# An antibody Fv against an actinomycete PqqD family protein

The surface that this antibody covered was mostly a set of strands and a connecting loop, with arginines standing beside a patch of valine, leucine and cysteine. It belonged to our target, a PqqD family protein from Actinomycetes, or possibly one domain of it. All the structures and binding effects you will see were computed, not measured, and they may be mistaken.

The target sequence: MMLDWSAVRSRYEDQPTVRPLAGGSTLRVVLVDDEKVCLRQRLWQDCVTRDQLETALTLLREGGGCSAVEFAERLRRYYAGGPDVQTDCSRIPNLSAIVLQDLGYLPAR

The starting Fv: VH: QVQLQQWGAGLLKPSETLSLTCGVYGESISDYTWSWVRQPPGKRLEWIGEIDPSGNTKYHPSLKSRVTISLDMSKNQFSLNLTSVTAADTAVYFCARVDEDLWWAFDPWGQGTLVTVSS VL: DIQMTQSPSFVSASVGDRVTITCRASQGYPKLLAWYQQKPGKAPKLVIYAASNLQSGVPSRFSGSGSGTEFTLTISSLQPEDFATYYCQHSWGDRSFGQGTKLEIK

I will mark antibody residues VH or VL, numbered sequentially along each chain; all other residues are the target's. At the start, VH CDR-H2 lay against Arg42 and Leu43, and CDR-H3 reached Arg28 and Arg40. VL CDR-L1 covered Val30 and Leu31, while VL Trp92 rested on Cys38 and the stretch from Gln45 to Cys47. A script chose the substitutions, always building on the running best.

## VH Thr57 to Val, VH Trp104 to Asp

The calculation favored this mutant over the starting design. In CDR-H3, VH Trp104 had packed against Arg28 and Arg40 and hydrogen-bonded to the Arg42 backbone. The aspartate gave up that bond but formed salt bridges with Arg28 and Arg40, a natural pairing of charges. VH Val57, like the threonine, only grazed Leu43.

Elsewhere, VH Lys58 gained a hydrogen bond to the Leu43 backbone, VH Glu100 a salt bridge with Arg42, and VL Leu32 a contact with Arg40. Charge pairing plausibly helped, though neither substitution was tested alone. Both went into the running best.

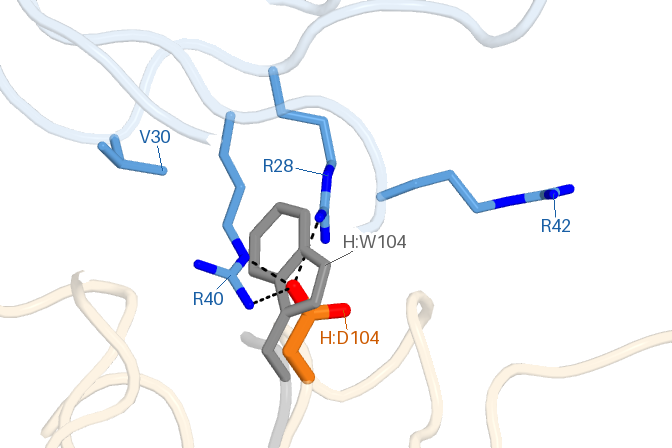
VH Trp104 to Asp beside Arg28, Arg40 and Arg42, with the old side chain gray, the new one orange and target residues blue. These views use one predicted model apiece and draw its polar contacts as dashes; the text goes by what most predictions agree on, which may be fewer bonds.

## VL Tyr29 to Leu, VL Arg95 to Gln

This pair gave a far poorer predicted binder, which the calculation could not place reliably on the target. VL Arg95 had sat near the like charge of Arg40, so glutamine might have offered relief. But VL Tyr29 had packed against Leu31 and Cys38, and losing its broad ring may have cost more.

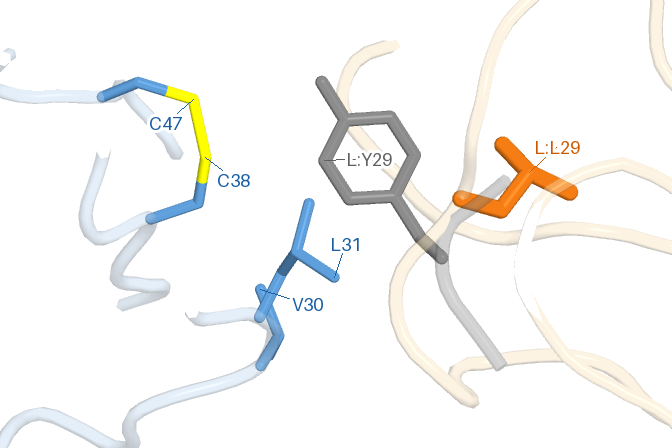
VL Tyr29 to Leu, with Val30, Leu31, Cys38 and Cys47.

## VH Asp104 to Trp, VL Asp94 to Asn

Here the calculation strongly disfavored the mutant and found no dependable binding position. Restoring tryptophan removed the carboxylate that had paired with Arg28 and Arg40, while VL Asp94 had made no consistent contact. Two negative charges were gone opposite a basic patch, but tryptophan had fitted at the start, so the contacts left the size of the drop unexplained.

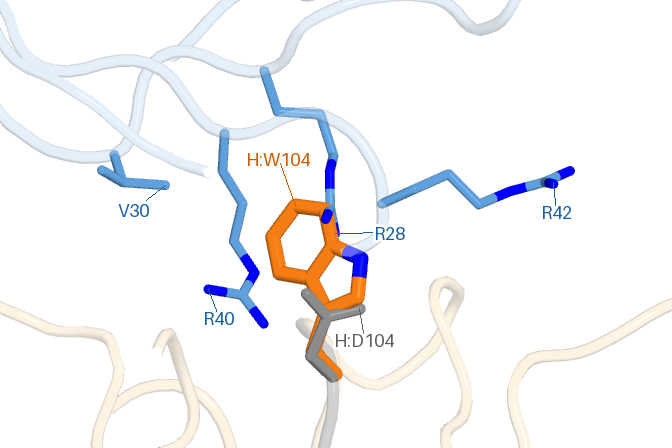
VH Asp104 to Trp, with Arg28, Arg40 and Arg42.

## VL Gly28 to Val, VL Lys31 to Tyr

With these two changes in CDR-L1, the Fv was expected to be a much weaker binder, and its placement became uncertain. VL Gly28 had brushed Leu31, and VL Lys31 had lain against Gln15. Valine restricts a backbone that glycine leaves free, and tyrosine trades a flexible cation for a rigid ring. Either could have upset the loop.

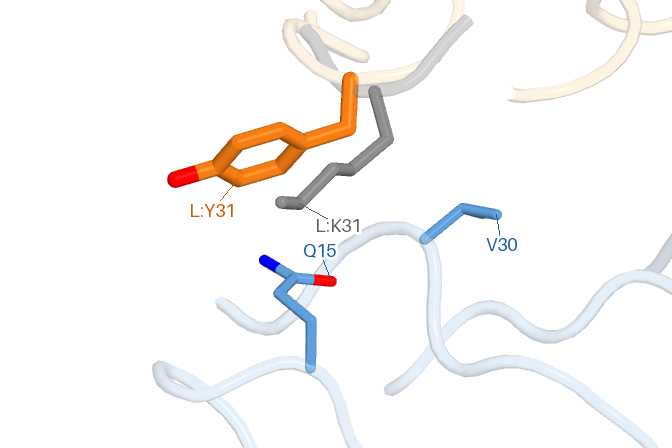
VL Lys31 to Tyr, with Gln15 and Val30.

## VL Pro30 to Lys, VL Lys31 to Tyr

The result was a far poorer predicted binder with no settled position. VL Pro30 had no steady contact in the running best, though its ring may have shaped the loop. The lysine that had touched Gln15 was again replaced, and a new lysine one position earlier did not rescue the mutant.

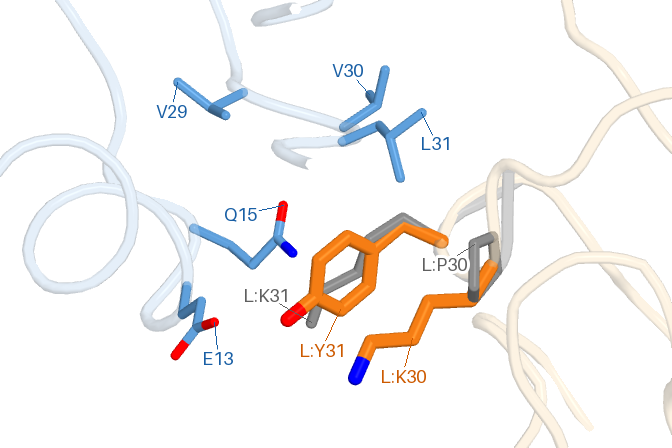
VL Pro30 to Lys and VL Lys31 to Tyr, with Glu13, Gln15, Val30 and Leu31.

## VL Lys31 to Arg, VL Leu32 to Asp

This mutant was heavily disfavored by the calculation, and no trustworthy complex emerged. Arginine preserved the positive charge next to Gln15. VL Leu32, however, had packed against Val30 and Arg40, and a carboxylate pressed against a valine would pay for shedding its water. That made the aspartate my likelier suspect.

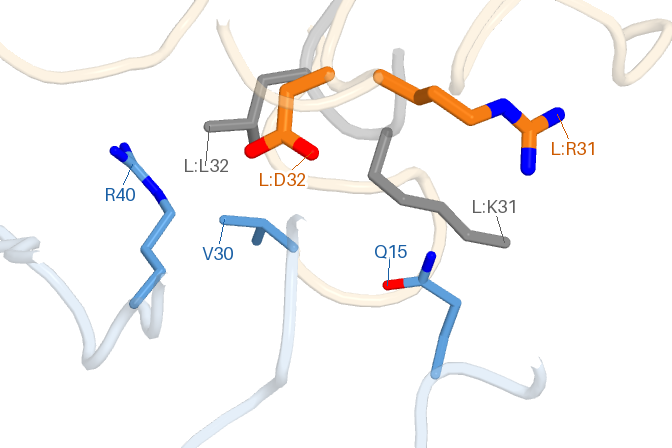
VL Lys31 to Arg and VL Leu32 to Asp, with Gln15, Val30 and Arg40.

## VH Thr33 to Ala, VH Val57 to Ile

A much weaker binder was expected from this pair, and its docking was unreliable. VH Thr33, in CDR-H1, had only skimmed Arg42 and Leu43, and VH Val57 had skimmed Leu43. One substitution removed a hydroxyl and the other added bulk, but such faint contacts did not explain the loss.

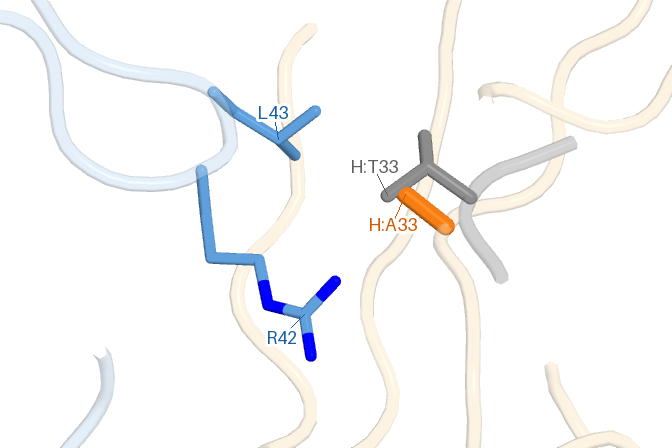
VH Thr33 to Ala, with Arg42 and Leu43.

## VH Lys58 to Ser, VL Lys31 to Leu

Replacing both lysines made a far poorer predicted binder that lacked a convincing orientation. Serine was probably too short to repeat the hydrogen bond from VH Lys58 to the Leu43 backbone. At VL position 31, leucine offered no polar tip to the surface around Gln15. The two costs could not be separated.

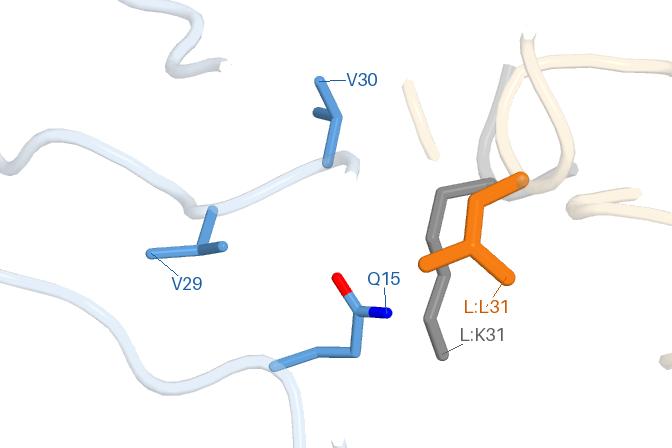
VL Lys31 to Leu, with Gln15, Val29 and Val30.

## VH Asp104 to Trp, VL Lys31 to Tyr

The calculation strongly disfavored this combination and could not settle how it bound. It removed both the aspartate that bridged Arg28 and Arg40 and the lysine on Gln15. Each substitution had already appeared in a disfavored mutant, but always with a partner, so the blame stayed shared.

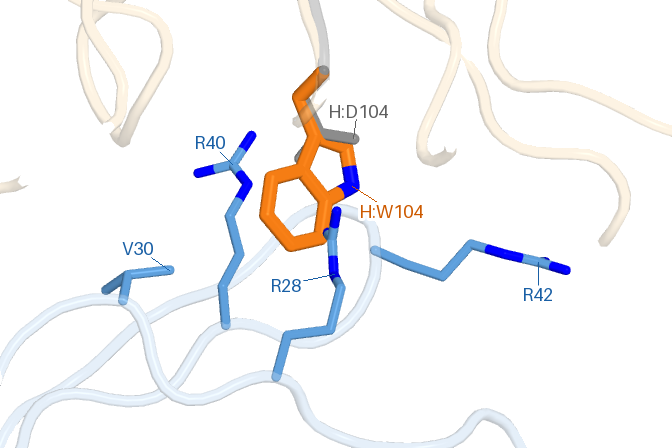
VH Asp104 to Trp, with Arg28, Val30, Arg40 and Arg42.

## VL Gly28 to Phe, VL Ser91 to Pro

This Fv was expected to be a far weaker binder, with no reliable fit. In CDR-L3, VL Ser91 had hydrogen-bonded to Arg40 through its backbone, which proline could have distorted. Phenylalanine, meanwhile, put a large ring where glycine had just reached Leu31.

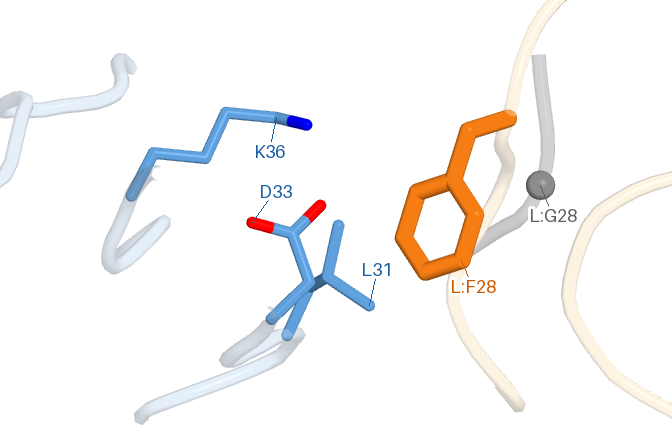
VL Gly28 to Phe, with Leu31, Asp33 and Lys36.

## VH Val57 to Thr, VL Lys31 to Arg

These substitutions produced a better predicted binder. Where the lysine had leaned on Gln15, VL Arg31 hydrogen-bonded to the backbones of Tyr12, Glu13 and Val29 and packed against Pro16 and Val30. A guanidinium group can donate to several carbonyls at once, which seemed to suit this spot at the end of a helix.

The restored VH Thr57 still only grazed Leu43. VH Trp103 gained contact with Pro16, and VH Lys58 lost its bond to Leu43. The contacts pointed to the arginine as the likelier contributor, and deepened my suspicion of VL Asp32 in the earlier arginine mutant. Both substitutions joined the running best.

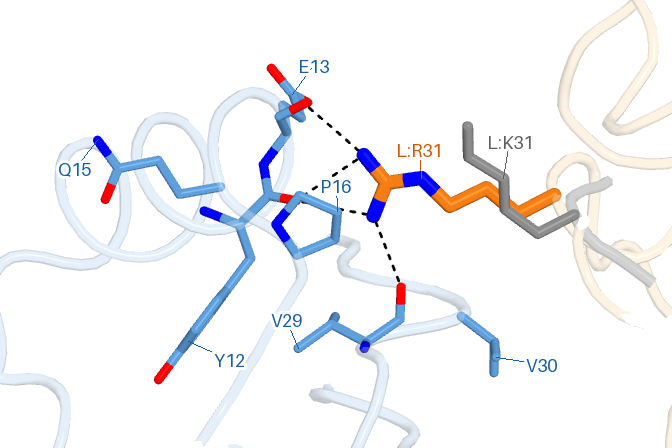
VL Lys31 to Arg, with Tyr12, Glu13, Pro16, Val29 and Val30.

## VH Thr33 to Ser, VH Asp104 to Phe

The calculation strongly favored this mutant. By now VH Asp104 had been bridging only Arg40, whereas phenylalanine packed against both Arg28 and Arg40. An aromatic face can lie along an arginine's flat, charged tip, and this ring may have fitted better than the larger tryptophan.

VH Asp101 also gained a salt bridge with Arg28, and VH Asp52 a contact with Arg42, so the arginines still had acidic neighbors. VH Ser33 kept a hydroxyl and the same faint contact with Arg42 and Leu43; its share was unknown. Both changes were carried forward.

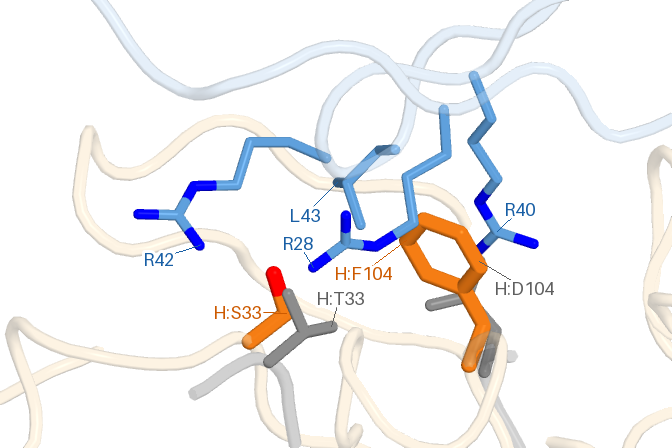
VH Thr33 to Ser and VH Asp104 to Phe, with Arg28, Arg40, Arg42 and Leu43.

## VH Asn56 to Arg, VL Arg95 to Tyr

This one was a poorer predicted binder. VL Tyr95 replaced a like-charge approach to Arg40 with a hydrogen bond, which looked attractive, and VH Arg56 brushed Leu43 just as the asparagine had. The contacts did not account for the decline, so the running best stood.

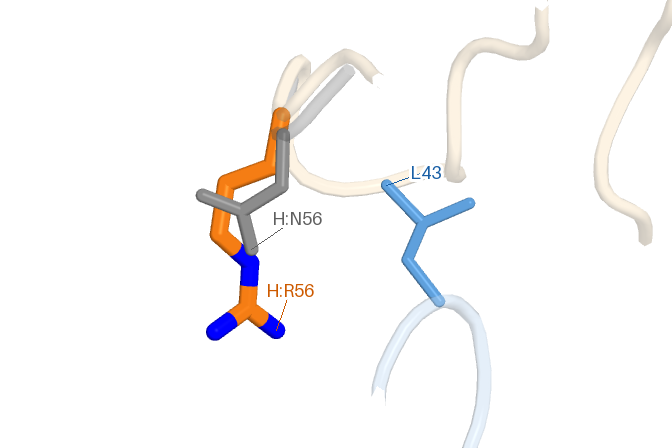
VH Asn56 to Arg, with Leu43.

## VH Glu50 to Thr, VL Leu32 to Tyr

The mutant was expected to be a much weaker binder and could not be docked with confidence. VH Glu50 had formed a salt bridge with Arg40 and packed against Leu43, and threonine had neither its charge nor its reach. Tyrosine may also have crowded the spot where VL Leu32 met Val30.

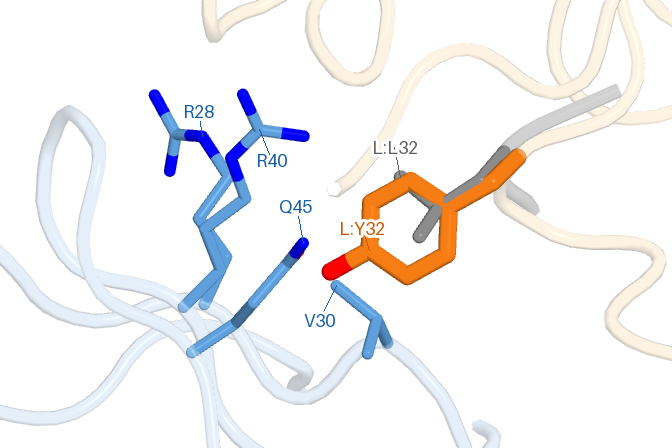
VL Leu32 to Tyr, with Arg28, Val30, Arg40 and Gln45.

## VH Phe104 to Asn, VL Gly93 to Ser

This pair was sharply disfavored by the calculation, which left the binding position unresolved. Asparagine offered Arg28 and Arg40 neither the ring of phenylalanine nor the charge of aspartate. VL Gly93 had made a backbone hydrogen bond to Gln45, and adding a side chain might have disturbed that geometry.

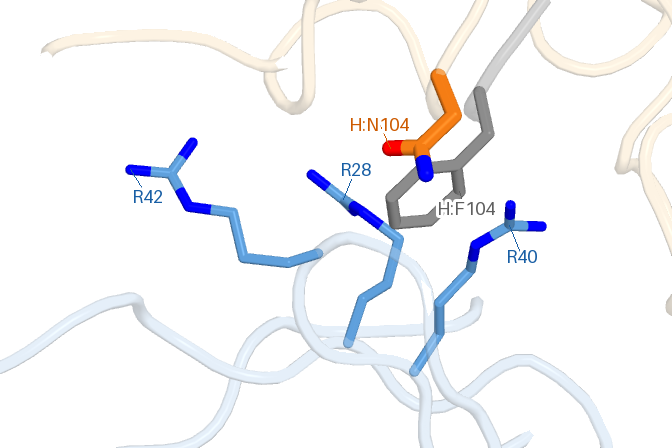
VH Phe104 to Asn, with Arg28, Arg40 and Arg42.

## What this target wanted

The best design overall emerged from VH Thr33 to Ser with VH Asp104 to Phe. It was a far better predicted binder than the start, with a confidently modelled interface, and differed from it at VH Ser33, VH Phe104 and VL Arg31.

Its sequence: VH: QVQLQQWGAGLLKPSETLSLTCGVYGESISDYSWSWVRQPPGKRLEWIGEIDPSGNTKYHPSLKSRVTISLDMSKNQFSLNLTSVTAADTAVYFCARVDEDLWFAFDPWGQGTLVTVSS VL: DIQMTQSPSFVSASVGDRVTITCRASQGYPRLLAWYQQKPGKAPKLVIYAASNLQSGVPSRFSGSGSGTEFTLTISSLQPEDFATYYCQHSWGDRSFGQGTKLEIK

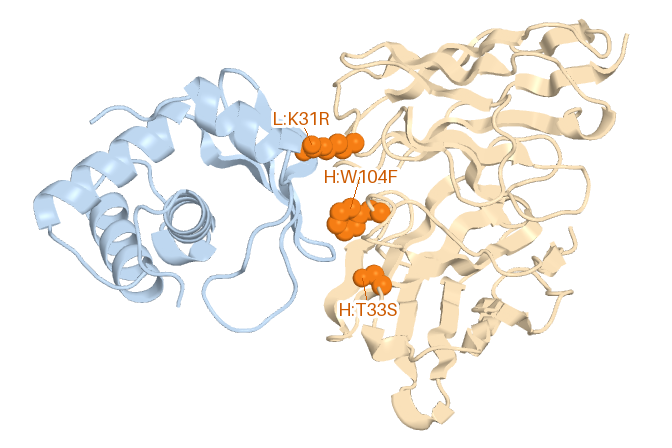
The whole final complex, with the target pale blue, the binder pale orange and side chains that differ from the start as orange spheres.

So, what should you take home? The predictions favored meeting the target's arginines with acids and a ring. VH Glu50 paired with Arg40, VH Glu100 with Arg42 and VH Asp101 with Arg28, while VH Phe104 lay against Arg28 and Arg40. They also favored a long hydrogen-bond donor, VL Arg31, reaching the backbones of Tyr12, Glu13 and Val29.

Around Val30, Leu31 and Cys38, the favored design kept hydrophobic cover from VH Trp103 and from VL Tyr29, Leu32 and Trp92. VH Asp52 and VH Pro53 lined the loop at Arg42, and VL Ser91 and VL Gly93 supplied backbone bonds to Arg40 and Gln45.

The predictions argued against tyrosine or leucine at VL 31, an acid or a bulky ring at VL 32, tryptophan or asparagine at VH 104, removing the acid at VH 50, and replacing the glycines at VL 28 and 93. Since every substitution came with a partner, these remained inferences about single positions.